The target is the sulfurtransferase complex subunit TusB from a Thorarchaeota archaeon.

Target sequence: MKVVLVKVLIWISDECKSLFEVVDGIKKSGNEVGLLLVQDGVFQADKGNPCSKGVMKLGVPVYAARPHVQERGLEGRLTPGVSLVDFGDMVDLAMDKYEMIVSL

Starting nanobody (both chains are numbered sequentially): QVQLVESGGGLVQAGGSLRLACIASGRSSDFDIMAWFRQAPGKEREFVAAIFVLFGATYYGESVKGRFTISRDNAKNTVYLQMNRLKPEDTAVYFCAAIQIVPTGSPLGRRQSFWGQGTQVTVSS

Co-folded model of the target and the binder:
């Protein structure tokens, strides 16, 4: 029987960081993963950003901080399936839905 | 072990003010997010305010914006909630929350989020 060890929220602030290996490694260890895009990390959800390829193919929940999306003019450019969250929602994710918060 | 202790709650008339404090005991002073939530009887917990230290910014729930102010004492591990123009609808238990964010590669399962026990605020009409 497989035990889910930790629900991990990955806090991502870099627009061109490769996520596959990190996400895959955490999932293979029996953990759940969600992605929270903040600051420049929200560009990973921009449909037109060459560095945004494949974020939705990771098969995990993807959240983006609405204020950071707005500051960067990305509201009309987000990849479908990304959940926009306000900062209160971000705290709720970190307190309730996920157990560990890691940065890249 | 980190403990968060709230104080400053009590009974106040509508239109009045209260100032809540949340003091982190222990040696950890590196919280990345500090926040207040509240829960009234029979309702879900509601976000009130947060300081995101990393972003240098404060944020408020829509129902308290303009009336409540969150601040932090840099000399101490204390976060405050100044509550002005209180309404009966503000009656709730108020909880302090604090979150640490760790770099990738840190041992998984380390506790990073902490709740206080809450302090009752009652606003009489």
């Amino acid at each position: 029987m497989k035990v889910v060890l930790v629900k991990v929220l990955i806090w991502i602030s870099d627009e061109c960081k490769s996520l596959f290996e990190v996400v895959d490694g955490i999932k293979k260890s029996g953990n759940e993963v969600g992605l929270l895009l903040v600051q420049d990390g929200v560009f990973q959800a921009d449909k037109g950003n060459p560095c945004s390829k494949g974020v939705m193919k990771l098969g995990v929940p993807v959240y983006a901080a609405r204020p950071h999306v707005q500051e960067r003019g990305l509201e009309g450019r987000l990849t479908p399936g990304v959940s926009l969250v306000d900062f209160g929602d971000m705290v709720d994710l970190a307190m309730d839905k996920y157990e560990m918060i890691v940065s890249l | 072990q980190v403990q968060l202790v709230e104080s400053g709650g009590g009974l106040v008339q509508a239109g009045g003010s209260l100032r809540l404090a949340c003091i982190a005991s222990g040696r950890s002073s590196d919280f990345d997010i500090m926040a207040w939530f509240r829960q009234a009887p029979g309702k879900e917990r509601e976000f009130v305010a947060a300081i995101f230290v990393l972003f240098g910014a404060t944020y408020y729930g829509e129902s308290v914006k303009g009336r409540f102010t969150i601040s932090r004492d840099n000399a101490k591990n204390t976060v405050y909630l100044q509550m002005n123009r209180l309404k009966p609808e503000d009656t709730a238990v108020y909880f302090c929350a604090a979150i640490q964010i760790v770099p990738t590669g840190s041992p998984l399962g380390r506790r990073q989020s902490f709740w206080g026990q809450g302090t009752q605020v009652t606003v009489s009409s």

All structures and binding effects here are computed predictions, and none comes from an experiment.

The first design makes the change P107->S in the nanobody's CDR3, where the proline only grazes target M100. The result is a large predicted loss, with no reliable bound pose. So faint a contact hardly explains that, but proline restricts the backbone and may help hold the loop in shape.

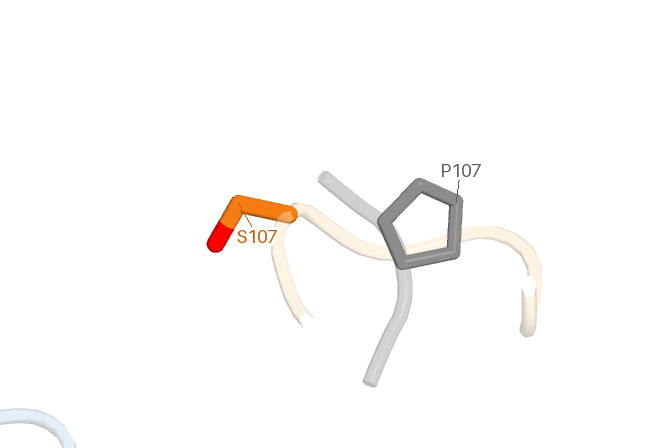
P107->S, with no target residue near enough to draw; close-ups show the old side chain in gray, the new one in orange and target residues in blue. Each close-up shows one of several predicted models, with close polar atoms joined by dashes; the discussion ignores those that don't recur across predictions.

Next door, L108->I alters a CDR3 leucine that rests against target M100. This is predicted to impair binding severely, and the complex cannot be placed with confidence. Isoleucine is just as greasy but branches closer to the backbone, so shape probably matters here.

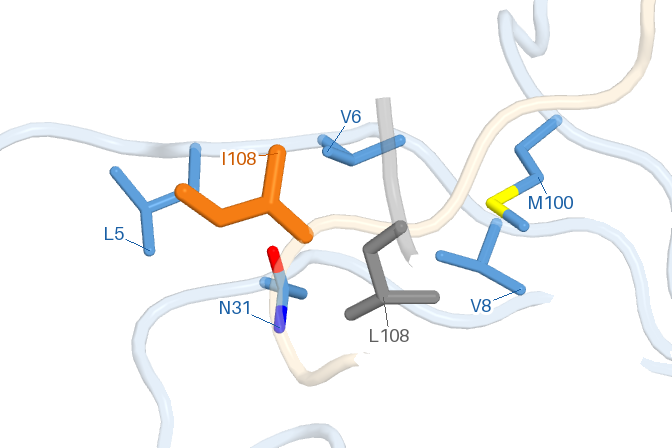
L108->I laid onto the earlier pose, with target V6, V8 and M100.

S106->H replaces a CDR3 serine that just brushes target M100. It is predicted to be harmful. The histidine finds no lasting partner, and framework F37 loses target D92 while a few contacts form elsewhere. The cause is unclear, though the larger ring may disturb the loop.

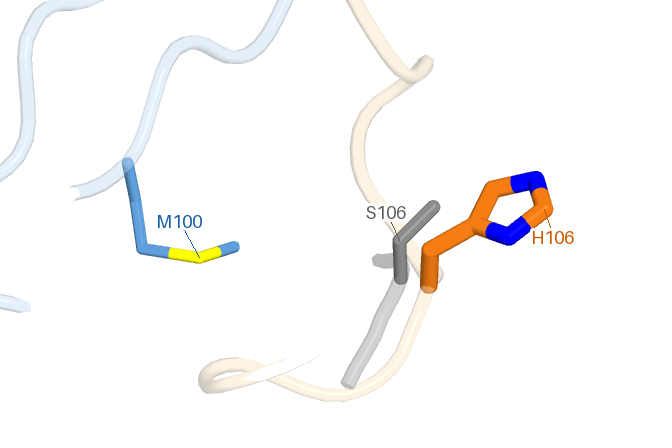
S106->H beside target M100.

In CDR2, Y59->M changes a tyrosine that lies against target F87. It is expected to reduce affinity sharply. The methionine reaches target F87 and M90, but the nanobody shifts, and its F55 loses target F87 while its I101 loses target W11. The flexible chain may be a poor substitute for tyrosine in setting the docking position.

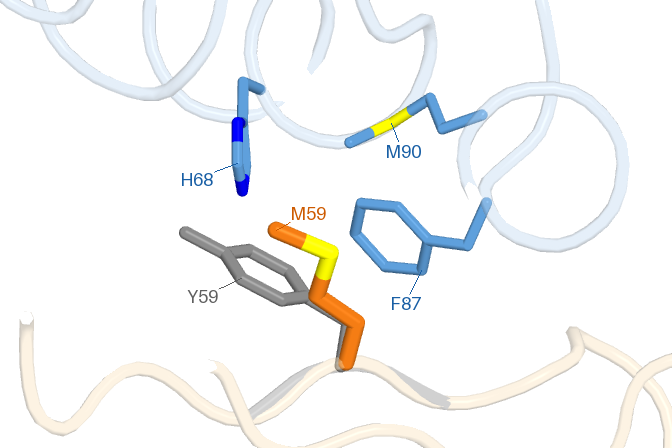
Y59->M, with the old binder laid onto the new pose, near target H68, F87 and M90.

L108->F puts an aromatic ring in place of the CDR3 leucine touching target M100. A large predicted loss follows, without a dependable pose. Since both an isomer and a larger side chain do badly, hydrophobicity alone seems insufficient at this position.

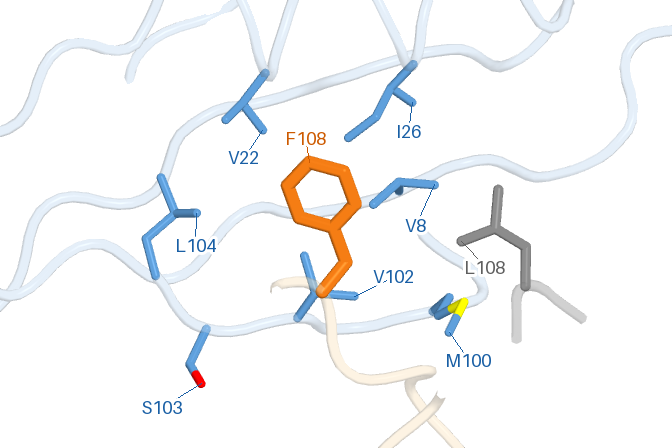
L108->F laid onto the earlier pose, with target V8, V22, M100 and V102.

The next design combines A50->Q and F55->L in CDR2. A50 is only marginally in contact with target V91, whereas F55 nestles among target W11, V38, Q39, H68, F87 and M90. The pair is predicted to be very harmful, and no convincing complex emerges. Leucine may underfill the ring's pocket, or glutamine may crowd the interface, but the effects cannot be separated.

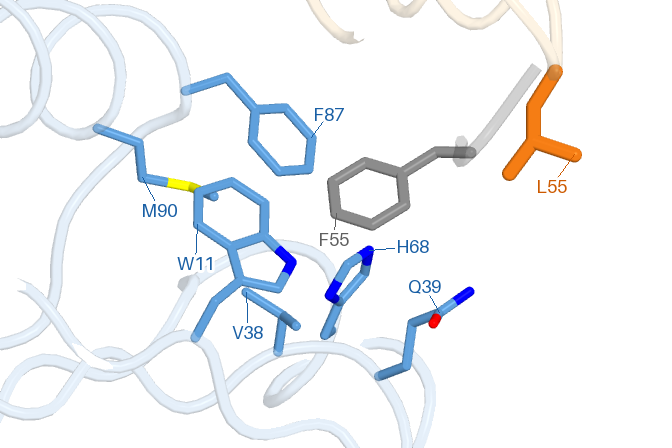
F55->L laid onto the earlier pose, among target W11, V38, Q39, H68, F87 and M90.

Y59->F removes just the hydroxyl from the CDR2 tyrosine against target F87. It is predicted to impair binding greatly, leaving the pose uncertain. Both methionine and phenylalanine lack that hydroxyl, which suggests it matters, although the starting contacts show no hydrogen bond to the target that would explain why.

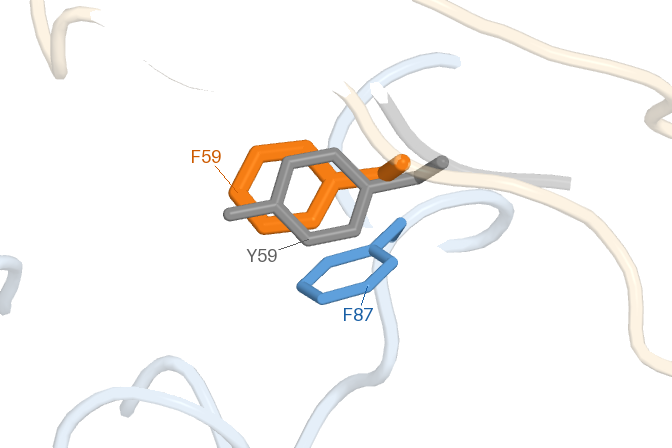
Y59->F beside target F87.

T104->V changes a CDR3 threonine that touches target V22 and L104 and hydrogen bonds to the backbone of target S103, through both its own backbone and its side chain. This is predicted to improve binding, and the design becomes the incumbent. Valine keeps the backbone bond and sits against target V102 and L104. The hydroxyl is evidently dispensable, and a methyl of similar size may suit these nonpolar neighbors better.

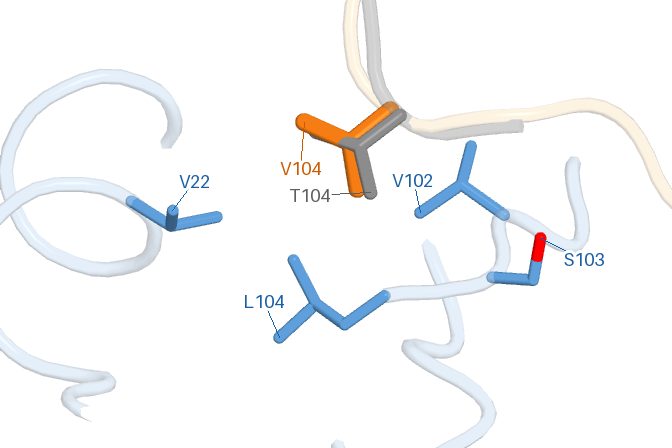
T104->V with target V22, V102, S103 and L104.

On that background come F55->P and V102->L. F55 fills the pocket around target W11 and F87, while the nanobody's V102, in CDR3, pairs its backbone with target I101 and S103. Together they give a large predicted loss. Leucine preserves the backbone bonds, but proline makes no persistent contact, and nanobody F52 loses target V91. The emptied pocket is the likelier culprit, though this design cannot apportion the damage.

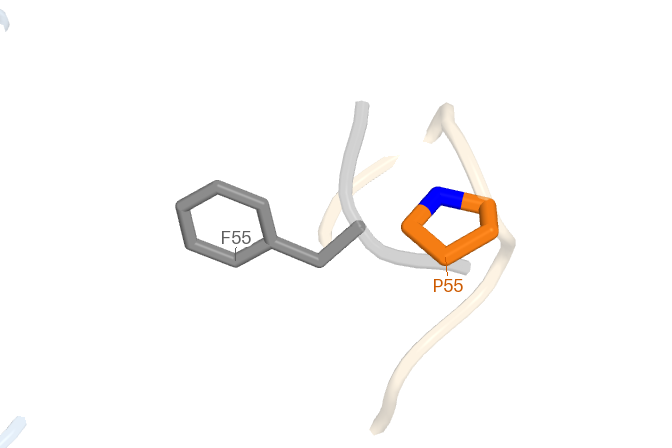
F55->P, with the old binder laid onto the new pose and no target residue close enough to show.

Two CDR3 changes, A97->L and V102->Y, enlarge the alanine touching target M95 and the valine paired with target I101 and S103. The combination is expected to reduce affinity. L97 still meets target M95, but Y102 keeps only the bond to S103, and nanobody I99 loses target A94. Added bulk at either site could be nudging CDR3 away from its best fit.

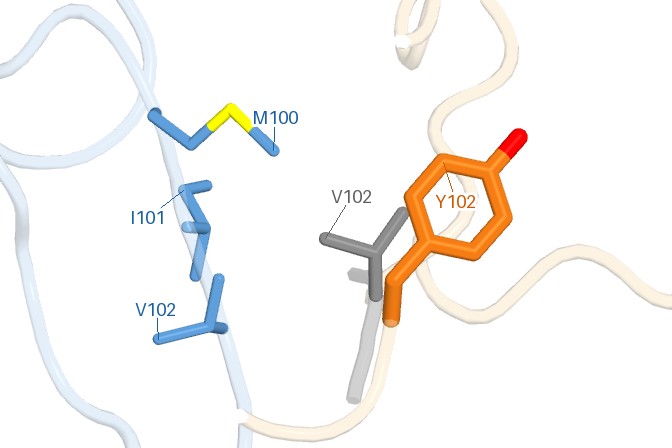
V102->Y with target M100, I101 and V102.

F55->P is then made alone, removing the ring from the pocket around target W11 and F87. It is predicted to be harmful, though less so than alongside V102->L. Again proline has no stable contact and nanobody F52 loses target V91. This isolates position 55 and suggests that its ring both fills the pocket and supports neighboring CDR2 contacts.

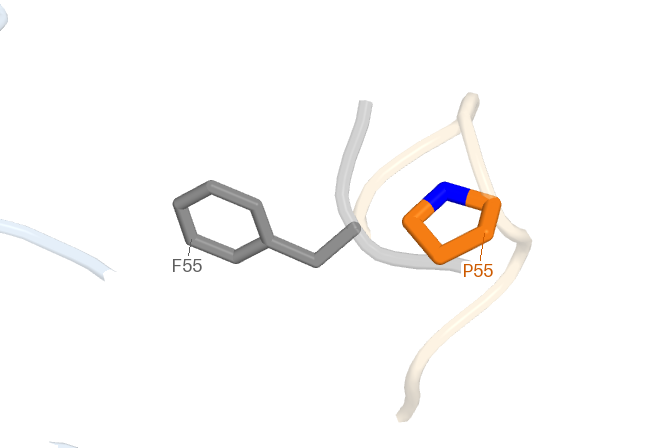
F55->P alone, with the old binder laid onto the new pose and no target residue within drawing range.

Q112->S shortens a CDR3 glutamine that, in the incumbent, touches target M100 and hydrogen bonds to the backbone of target I101. The outcome is a predicted gain, so this is the new incumbent, carrying V104 and S112. Serine retains both interactions, adds packing with target I101 and forms a backbone bond with target E99. Nanobody V102 gains contact with target M100 and V102, while L108 lets go of M100. A short polar side chain probably lets the loop lie closer to the target strand.

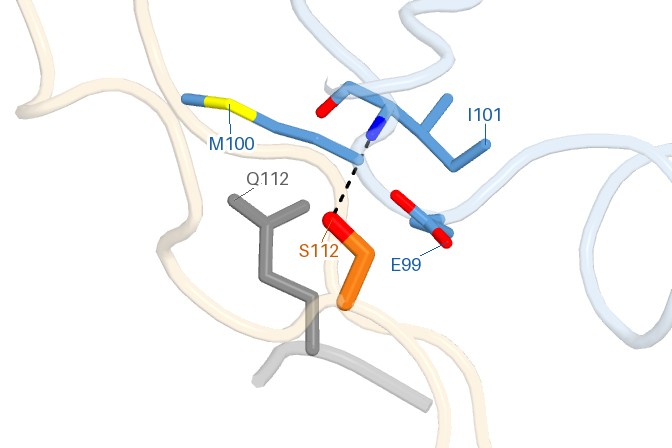
Q112->S with target E99, M100 and I101.

R110->K swaps one positive residue for another at a CDR3 position that skims target E99 and M100. It is predicted to be harmless but no help, and the incumbent stays. Lysine remains just as peripheral, consistent with a side chain that contributes little directly.

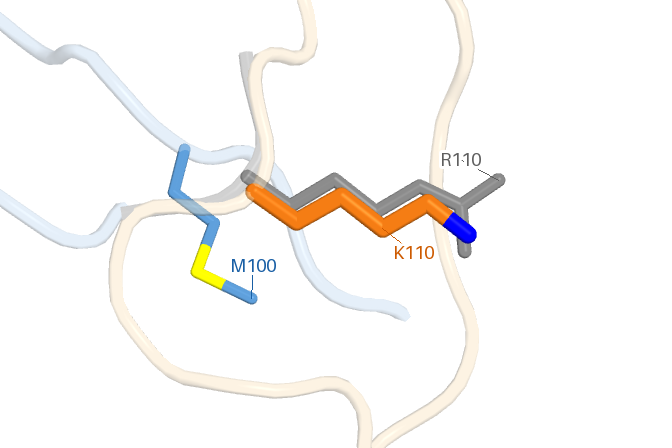
R110->K near target M100.

The following design pairs F52->M with P107->A. F52, in CDR2, leans on target F87, M90 and V91, while P107 grazes target M100. This is predicted to impair binding. Methionine keeps only F87, and nanobody F55 loses target W11, V38 and Q39, despite a new salt bridge between framework R45 and target D92. The F52 ring may brace F55 in its pocket, but the loss of proline could also contribute.

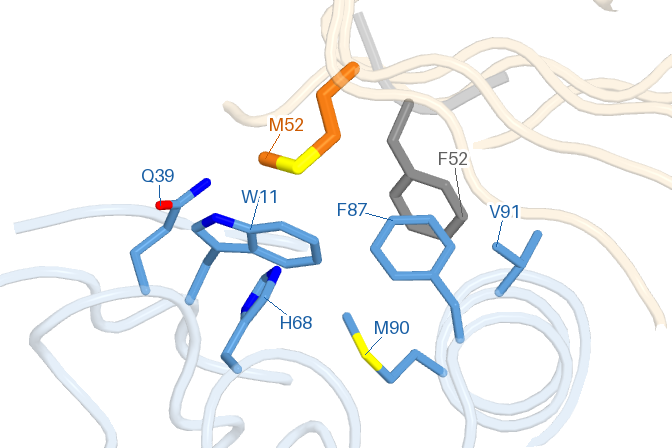
F52->M with target W11, Q39, H68, F87, M90 and V91.

I101->V and S112->M both fall in CDR3. The nanobody's I101 contacts target W11, I101, V102 and S103, and its S112 is anchored along target E99 to I101. Affinity is expected to drop steeply. Valine loses target V102, and methionine touches only M100, with the hydrogen bonds to E99 and I101 gone. That fits a preference for a small polar residue at 112, although the shorter side chain at 101 may share the cost.

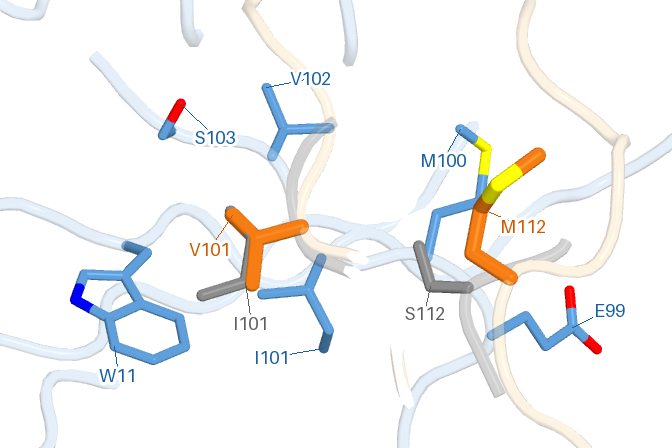
I101->V and S112->M with target W11 and E99 through S103.

V102->L and V104->E change two CDR3 valines. The first touches target M100 and V102 and pairs with the backbone of target I101 and S103. The second touches target V22, V102 and L104 and also pairs with S103. The combination is predicted to be helpful and becomes the incumbent. The backbone bonds survive, with L102 against target M100 and E104 against target L104, but side-chain packing shrinks, and the only new contact is framework F47 with target V91. The contacts do not explain the gain, and neither change can take sole credit. Position 104 apparently need not be hydrophobic.

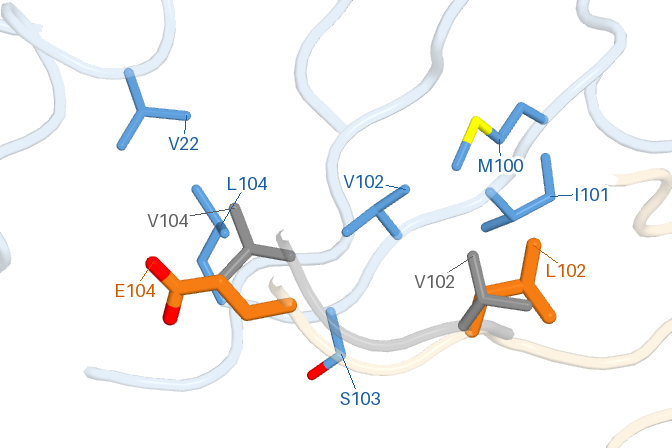
V102->L and V104->E with target V22 and M100 through L104.

This design is the best overall, differing from the start by V102->L, T104->E and Q112->S. It is predicted to bind far better than the starting nanobody, with a confidently modelled interface.

Final sequence: QVQLVESGGGLVQAGGSLRLACIASGRSSDFDIMAWFRQAPGKEREFVAAIFVLFGATYYGESVKGRFTISRDNAKNTVYLQMNRLKPEDTAVYFCAAIQILPEGSPLGRRSSFWGQGTQVTVSS

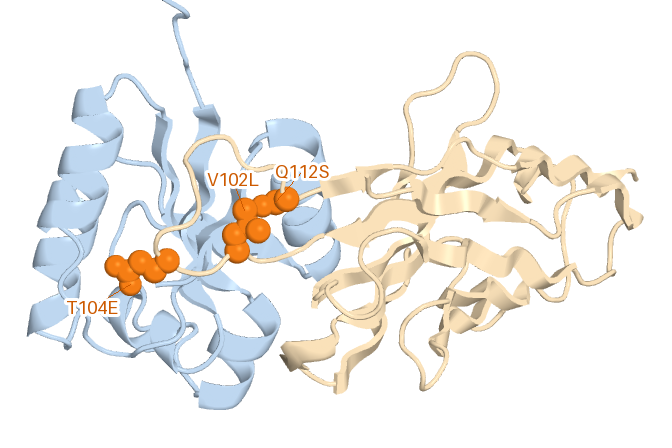
The final complex, with the target pale blue, the nanobody pale orange and the side chains that differ from the start as orange spheres.

For this target, the predictions favor a binder that covers a hydrophobic surface while pairing its backbone with an exposed strand. In CDR2, they favor aromatic side chains: F55 in the pocket of target W11, V38, Q39, H68, F87 and M90, F52 against the helix at F87, M90 and V91, and tyrosine specifically at 59. The rest of that target helix meets nonpolar nanobody residues F37, F47, A97, I99 and W115, with a salt bridge from nanobody R45 to target D96.

Along target E99 to L104, the predictions favor backbone hydrogen bonds from nanobody positions 102, 104 and 112. Position 101 does well with isoleucine, 102 with valine or leucine, and 112 with a small polar serine. Position 104 accepts valine, or glutamate when accompanied by L102, and 110 takes either arginine or lysine.

They disfavor emptying the F55 pocket, replacing Y59, and altering the nanobody's S106, P107 or L108, even though that stretch has little direct contact with the target. Bulky residues at 50, 97 and 102, and methionine at 52 or 112, also look risky, but that evidence comes only from paired changes.